User: The target is the competence protein CoiA from Leuconostoc mesenteroides, possibly just one domain of it.

Target sequence: MIIACDSNKKYVRADEANKRNNYFCPGCHEKVILKNGEVKQKHFSHCAGAACVTFTENESMQHLSGKLQLASKLQYYGDVQIEAVLPEIQQRPDILLIHNHKRIAIEYQCSPISQKKLDMRNKGYFAENIHVIWDFRANLF

Starting 67-residue minibinder: MKIITAEEIIELFKNKDDGKVALEILKDVFGVSDDDTIEFYSPDDENPDYPSIIIKKKDGDAPFIPQ

Co-folded model of the target and the binder:
Amino acid sequence: MIIACDSNKKYVRADEANKRNNYFCPGCHEKVILKNGEVKQKHFSHCAGAACVTFTENESMQHLSGKLQLASKLQYYGDVQIEAVLPEIQQRPDILLIHNHKRIAIEYQCSPISQKKLDMRNKGYFAENIHVIWDFRANLF
Amino acid sequence: MKIITAEEIIELFKNKDDGKVALEILKDVFGVSDDDTIEFYSPDDENPDYPSIIIKKKDGDAPFIPQ
Repeated sequence: MIIACDSNKKYVRADEANKRNNYFCPGCHEKVILKNGEVKQKHFSHCAGAACVTFTENESMQHLSGKLQLASKLQYYGDVQIEAVLPEIQQRPDILLIHNHKRIAIEYQCSPISQKKLDMRNKGYFAENIHVIWDFRANLF
Repeated sequence: MKIITAEEIIELFKNKDDGKVALEILKDVFGVSDDDTIEFYSPDDENPDYPSIIIKKKDGDAPFIPQ
């Protein structure tokens, strides 16, 4: 995760975070750990045994850095929210772009996904009038 | 599911305001070229106005999308 909440419920980027502070998952509200040890990109991770079913994807360096590169490019087309929480559908797209009053979810998929899960996520977005772009990247590192 | 080429996407969106920006995003952000394929994916055939766009780069493996 690139975005977490601080103790004041404000969103904080991992690259702007301070290890002395406490951070929490925006979805499950459990404590998350600021990491940059094994992955050069700073990120937040759930603790071992966390029960967050909504935001539990294991993140590769490809996923973390690719998400940030896409967000950097997309900012010239509208308002960009990295890892925007959509509580009505219990989803958090990698990027939410707002352009011309339309919400566009960007899913940067670096690992295989089942059709059932793809359909469920798409149905969630369709229910909220959110367009979605899937950028499929399979194990490029 | 309907699979279309980048040229067919251009034809589909060329006369819509959102379509011009979508084509710029596909080209400039996602690096879509003439060699790439774009799949429209809708799990609901009765509501085709909300397709997902799936970008399959020629050098990358896309996750499976059942036919």

What is the site like?

Expert: It spans helices, strands and loops, mixing hydrophobic side chains with polar and charged ones. All structures and effects here are model predictions, untested by experiment.

User: Call the best binder at each point the parent sequence. Evaluate how Val29Phe with Pro63Asp compares with it.

Expert: Val29 is in the binder's helix 2 and Pro63 in a loop. The starting binder has no reliable placement on the target, so their contacts are unknown. The variant probably underperforms the parent sequence. It cannot be placed either, and neither change can be blamed alone.

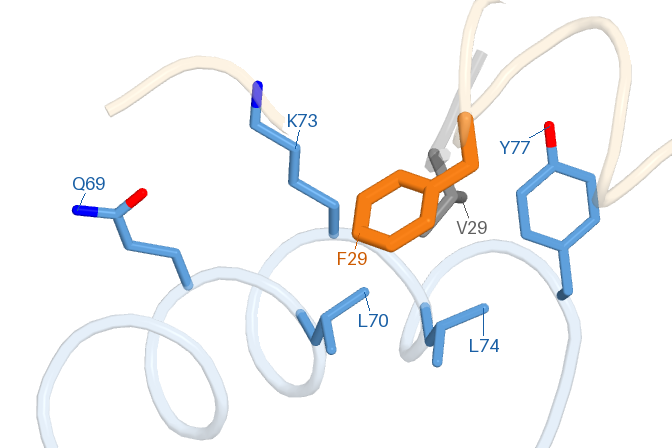
Val29Phe near target Leu70, Lys73, Leu74 and Tyr77, with the old side chain gray, the new one orange and target residues blue. Throughout, dashed lines are the polar contacts of just the one model drawn; a bond that most other predictions lack is treated as absent in the text.

User: Suppose Phe30Tyr and Ser52Asn are introduced. What happens to binding?

Expert: Phe30 is in helix 2 and Ser52 in strand 3, their partners unknown. Binding is predicted to change very little. Both changes add polarity, but the docking remains too uncertain to interpret.

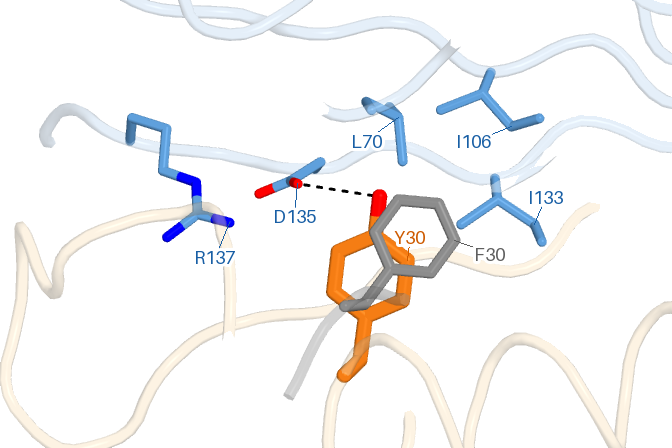
Phe30Tyr with target Leu70, Ile106 and Ile133.

User: Is the Pro66Met variant a poorer binder than the parent sequence?

Expert: Pro66 lies in the C-terminal loop, without established contacts. The prediction is an equivalent binder. Trading a rigid ring for a flexible side chain leaves the placement unresolved.

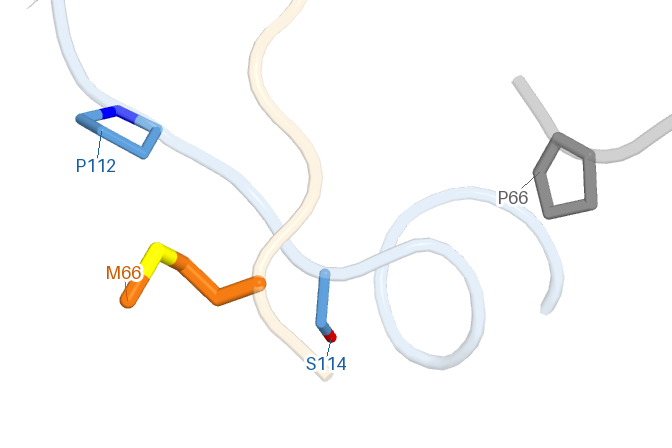
Pro66Met near target Pro112 and Ser114, with the old binder overlaid on the new pose.

User: Is Ile53Val deleterious to binding?

Expert: Ile53 is in strand 3, its contacts also undetermined. The change is predicted to be neutral. No dependable docking emerges, though both residues are beta-branched and plausibly suit a strand equally.

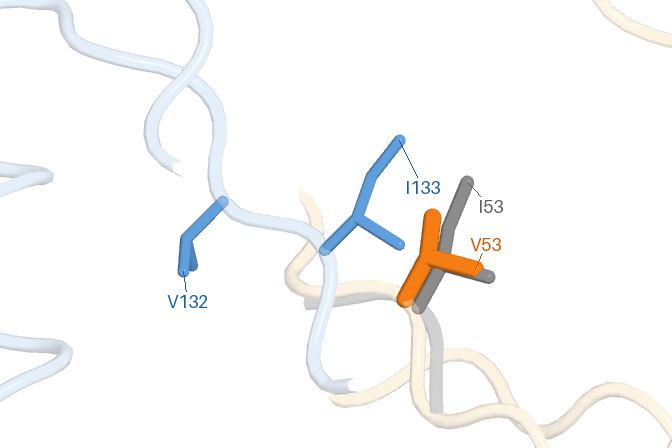
Ile53Val beside target Val132 and Ile133.

User: Estimate whether Phe30Ile improves, impairs or maintains binding.

Expert: Phe30 still has no assignable partners. The change likely maintains predicted binding. The position stays hydrophobic, but the complex is too uncertain to say more.

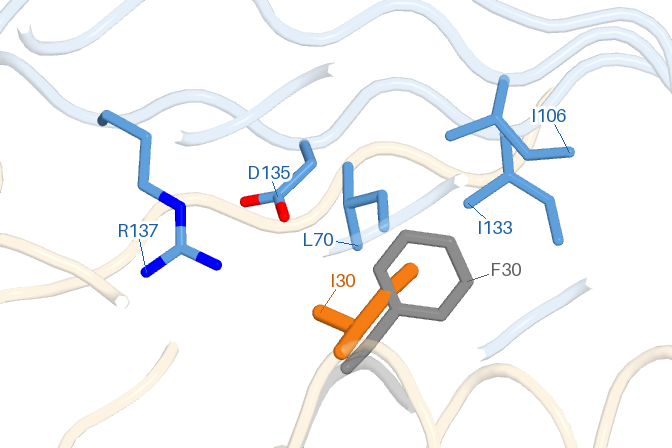
Phe30Ile with target Leu70, Ile106 and Ile133.

User: Evaluate how Asp18Ser affects the binder.

Expert: Asp18 is early in helix 2, with unknown contacts. The variant probably matches the parent sequence. Ser18 does have a modelled hydrogen bond to target Asn100, but this brings no evident advantage, and the starting design remains the parent sequence.

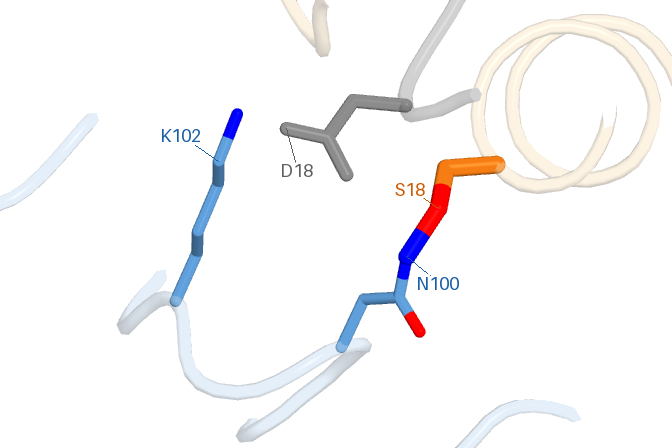
Asp18Ser near target Asn100 and Lys102.

User: Suppose Asp17Glu is introduced. What happens?

Expert: Asp17, also in helix 2, has no known partner. Predicted binding improves, and the change is carried forward. The binder now has a credible placement, yet Glu17 makes no lasting target contact, so its contacts do not explain the gain. Glutamate favors helices more than aspartate does and may steady this one.

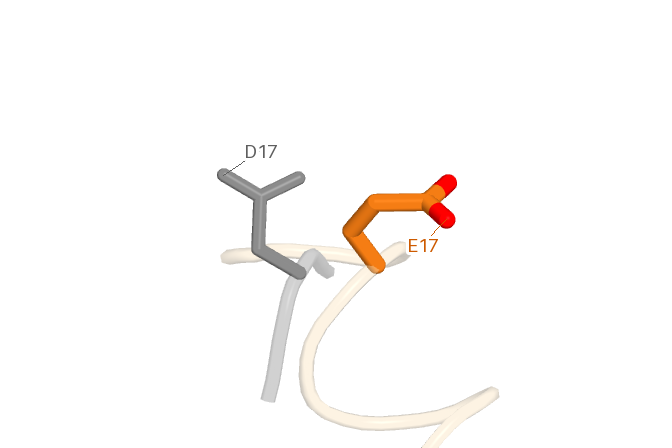
Asp17Glu, with no target residue close enough to draw.

User: Is the Ile25Pro variant a poorer binder than this parent sequence?

Expert: Ile25, in helix 2, rests against target Tyr77. Yes, it is predicted to be poorer. The placement becomes unreliable, probably because proline lacks the backbone NH a helix needs and disturbs the packing against that ring.

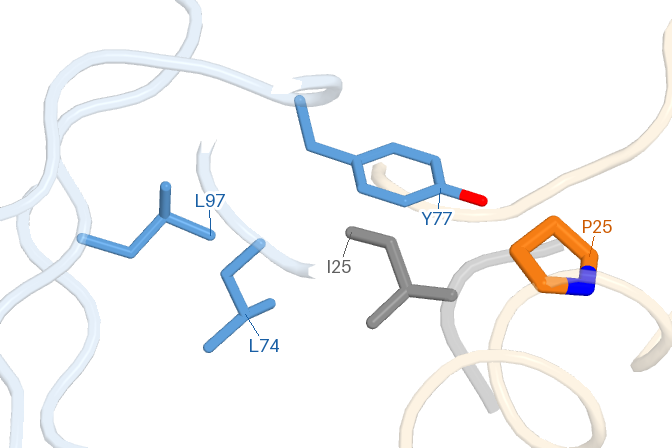
Ile25Pro with target Leu74, Tyr77 and Leu97.

User: Is Phe64Arg deleterious to binding?

Expert: Phe64, in a loop, lies against target Gly66, Gln69, Leu70 and Tyr108. No, the computed effect is neutral. Arg64 holds no persistent contact, which suggests that this packing by the binder's tail is dispensable.

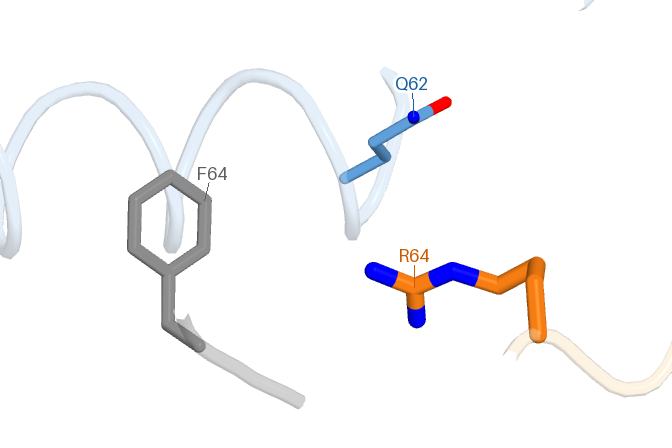
Phe64Arg near target Gln62, with the old binder overlaid on the new pose.

User: Estimate whether Glu24Phe improves, impairs or maintains binding.

Expert: Glu24, in helix 2, only grazes target Tyr77. The change likely impairs predicted binding. The docking turns uncertain, so contacts offer no explanation. A charged, helix-friendly residue may suit the interface rim better than a bulky ring.

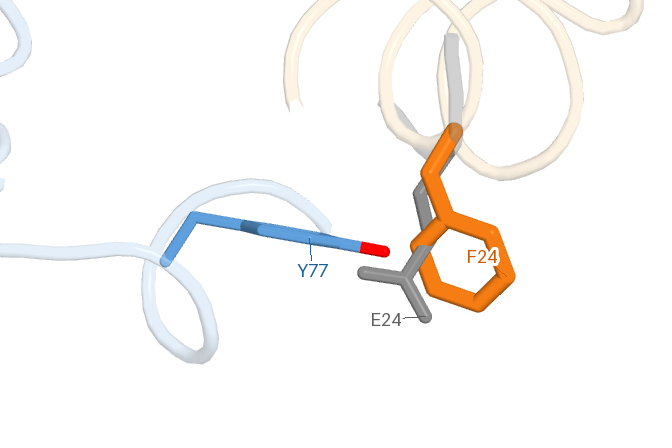
Glu24Phe beside target Tyr77.

User: Evaluate Tyr50Leu against the parent sequence.

Expert: Tyr50 sits in a loop and leans on target His131. The variant probably underperforms. Leu50 touches target Phe126, Asn129 and His131, so reaching more neighbors is no guarantee of a gain. A flat aromatic ring may fit this partly polar patch better.

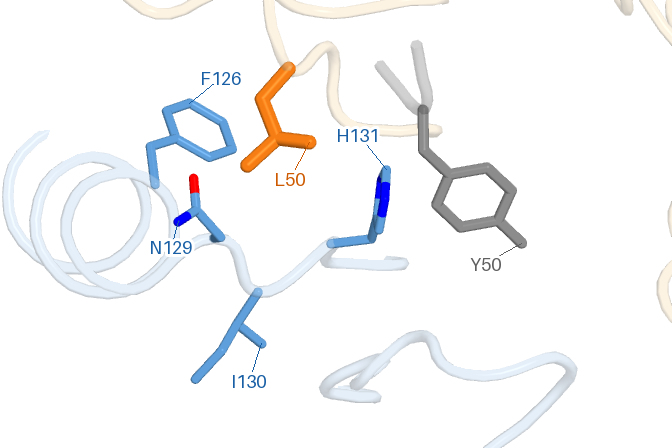
Tyr50Leu near target Phe126, Asn129 and His131, with the old binder overlaid on the new pose.

User: Suppose Phe30Gln is introduced. What happens to binding?

Expert: In the current parent sequence, Phe30 nestles among target Leu70, Ile106, Ile133 and Asp135. Binding is predicted to weaken greatly. No trustworthy placement survives, presumably because a polar amide suits this mostly hydrophobic pocket poorly. Tyrosine and isoleucine keep more nonpolar surface, which may explain their neutral variants, although those are compared with a binder that has no settled placement to lose.

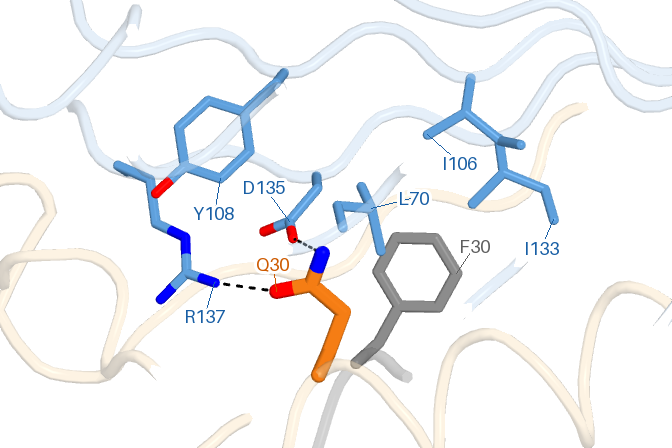
Phe30Gln with target Leu70, Ile106, Ile133 and Asp135.

User: Is the Gly19Ala variant a poorer binder than the parent sequence?

Expert: Gly19, in helix 2, has no consistent target contact. Yes, a poorer binder is predicted. Its docking is uncertain, and contacts do not explain why. The added methyl might crowd the binder's own fold.

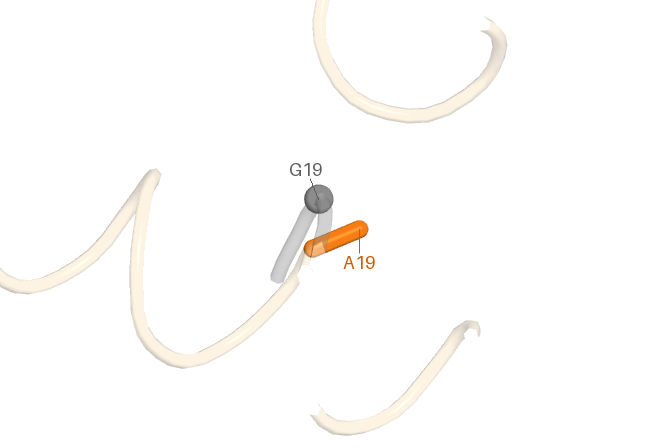
Gly19Ala, with no target residue near enough to show.

User: Is Ala22Ile together with Ser52Ala deleterious to binding?

Expert: Ala22, in helix 2, has no stable target partner, while Ser52 touches target Phe126. No, the pair is predicted to be advantageous, and both changes join the parent sequence. Ile22 reaches target Ile104, His131 and Ile133, and Ala52 stays against Phe126. Binder Asp18 gains packing and a hydrogen bond with target His131, and binder Leu26 now meets target Ile133. Isoleucine may fill a hydrophobic gap, and alanine may suit an aromatic neighbor better than serine, but their contributions cannot be separated.

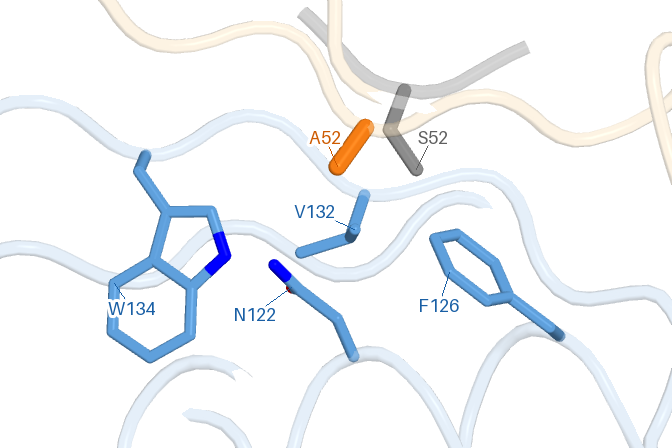
Ser52Ala with target Asn122, Phe126, Val132 and Trp134.

User: Estimate whether Lys57Arg improves, impairs or maintains binding.

Expert: Lys57, in a loop, touches target Arg137, putting positive charges close together. The change likely maintains predicted binding and is not kept. Arg57 forms a salt bridge with target Asp135 but still lies against Arg137, while binder Ile22 loses contact with target His131. The gain and loss may cancel.

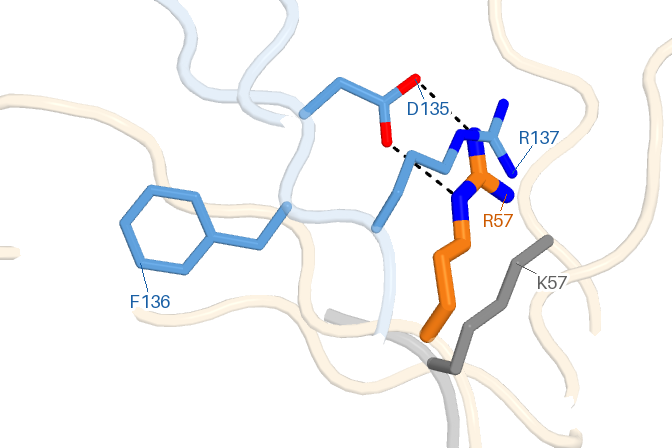
Lys57Arg near target Asp135, Phe136 and Arg137.

User: Evaluate how Lys56Pro affects the binder.

Expert: Lys56, in the loop just after strand 3, contacts target Phe136 and Leu140. The variant probably outperforms the parent sequence and replaces it. Pro56 only brushes target Phe136 and Arg137, but binder Ile55 gains contacts with target Asp135 and Arg137, and binder Lys57 with target Phe136. Binder Tyr41 loses its contact with target Asn122. Proline may hold the strand's end in a useful shape, and removing a positive charge near Arg137 may also help.

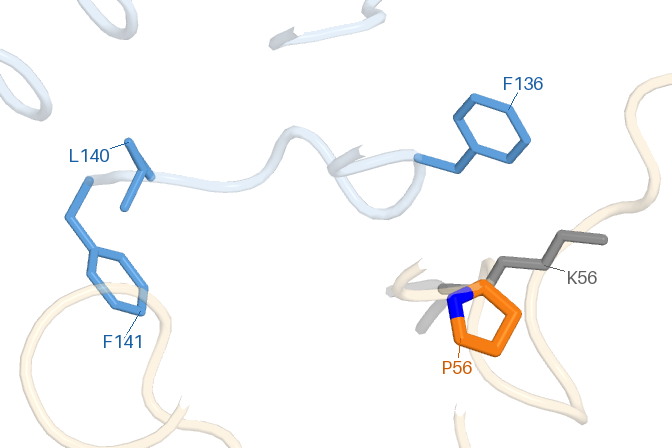
Lys56Pro with target Phe136, Leu140 and Phe141.

User: Which design is best overall?

Expert: The one carrying Asp17Glu, Ala22Ile, Ser52Ala and Lys56Pro. It is predicted to bind far better than the start, with a confidently modelled interface.

Its sequence: MKIITAEEIIELFKNKEDGKVILEILKDVFGVSDDDTIEFYSPDDENPDYPAIIIPKKDGDAPFIPQ

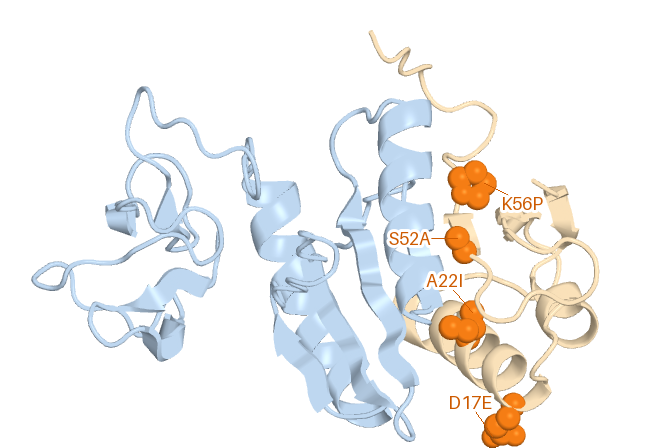
The whole final complex, with the target pale blue, the binder pale orange and side chains that differ from the start as orange spheres.

User: What does this target want from a binder?

Expert: The predictions favor a hydrophobic helix face alongside a paired strand. On the binder's helix 2, position 30 needs a large nonpolar side chain for the pocket of target Leu70, Ile106 and Ile133. Aliphatic Ile22 and Leu26 cover the area around target Ile133, while Ile25 and Val29 meet target Tyr77. At the rim, binder Asp18 forms a salt bridge with target Lys102 and a hydrogen bond with His131, and binder Asp28 hydrogen-bonds to target Tyr77.

On strand 3, binder Ile53 and Ile55 pair backbone to backbone with target Val132, Trp134 and Phe136, so strand-forming residues should suit them, and binder Ile54 lies against the two aromatic residues. Nearby on the binder, the predictions favor tyrosine over leucine at 50, proline at 56, and alanine at 52 when accompanied by Ile22. Away from the contacts, they favor Glu17 and Gly19.

They disfavor glutamine at binder position 30 most strongly, and also proline within helix 2, phenylalanine at 24, and Val29Phe combined with Pro63Asp. Changes at 64 and 66 in the tail appear to matter little, and an extra salt bridge or hydrogen bond does not by itself ensure better predicted binding.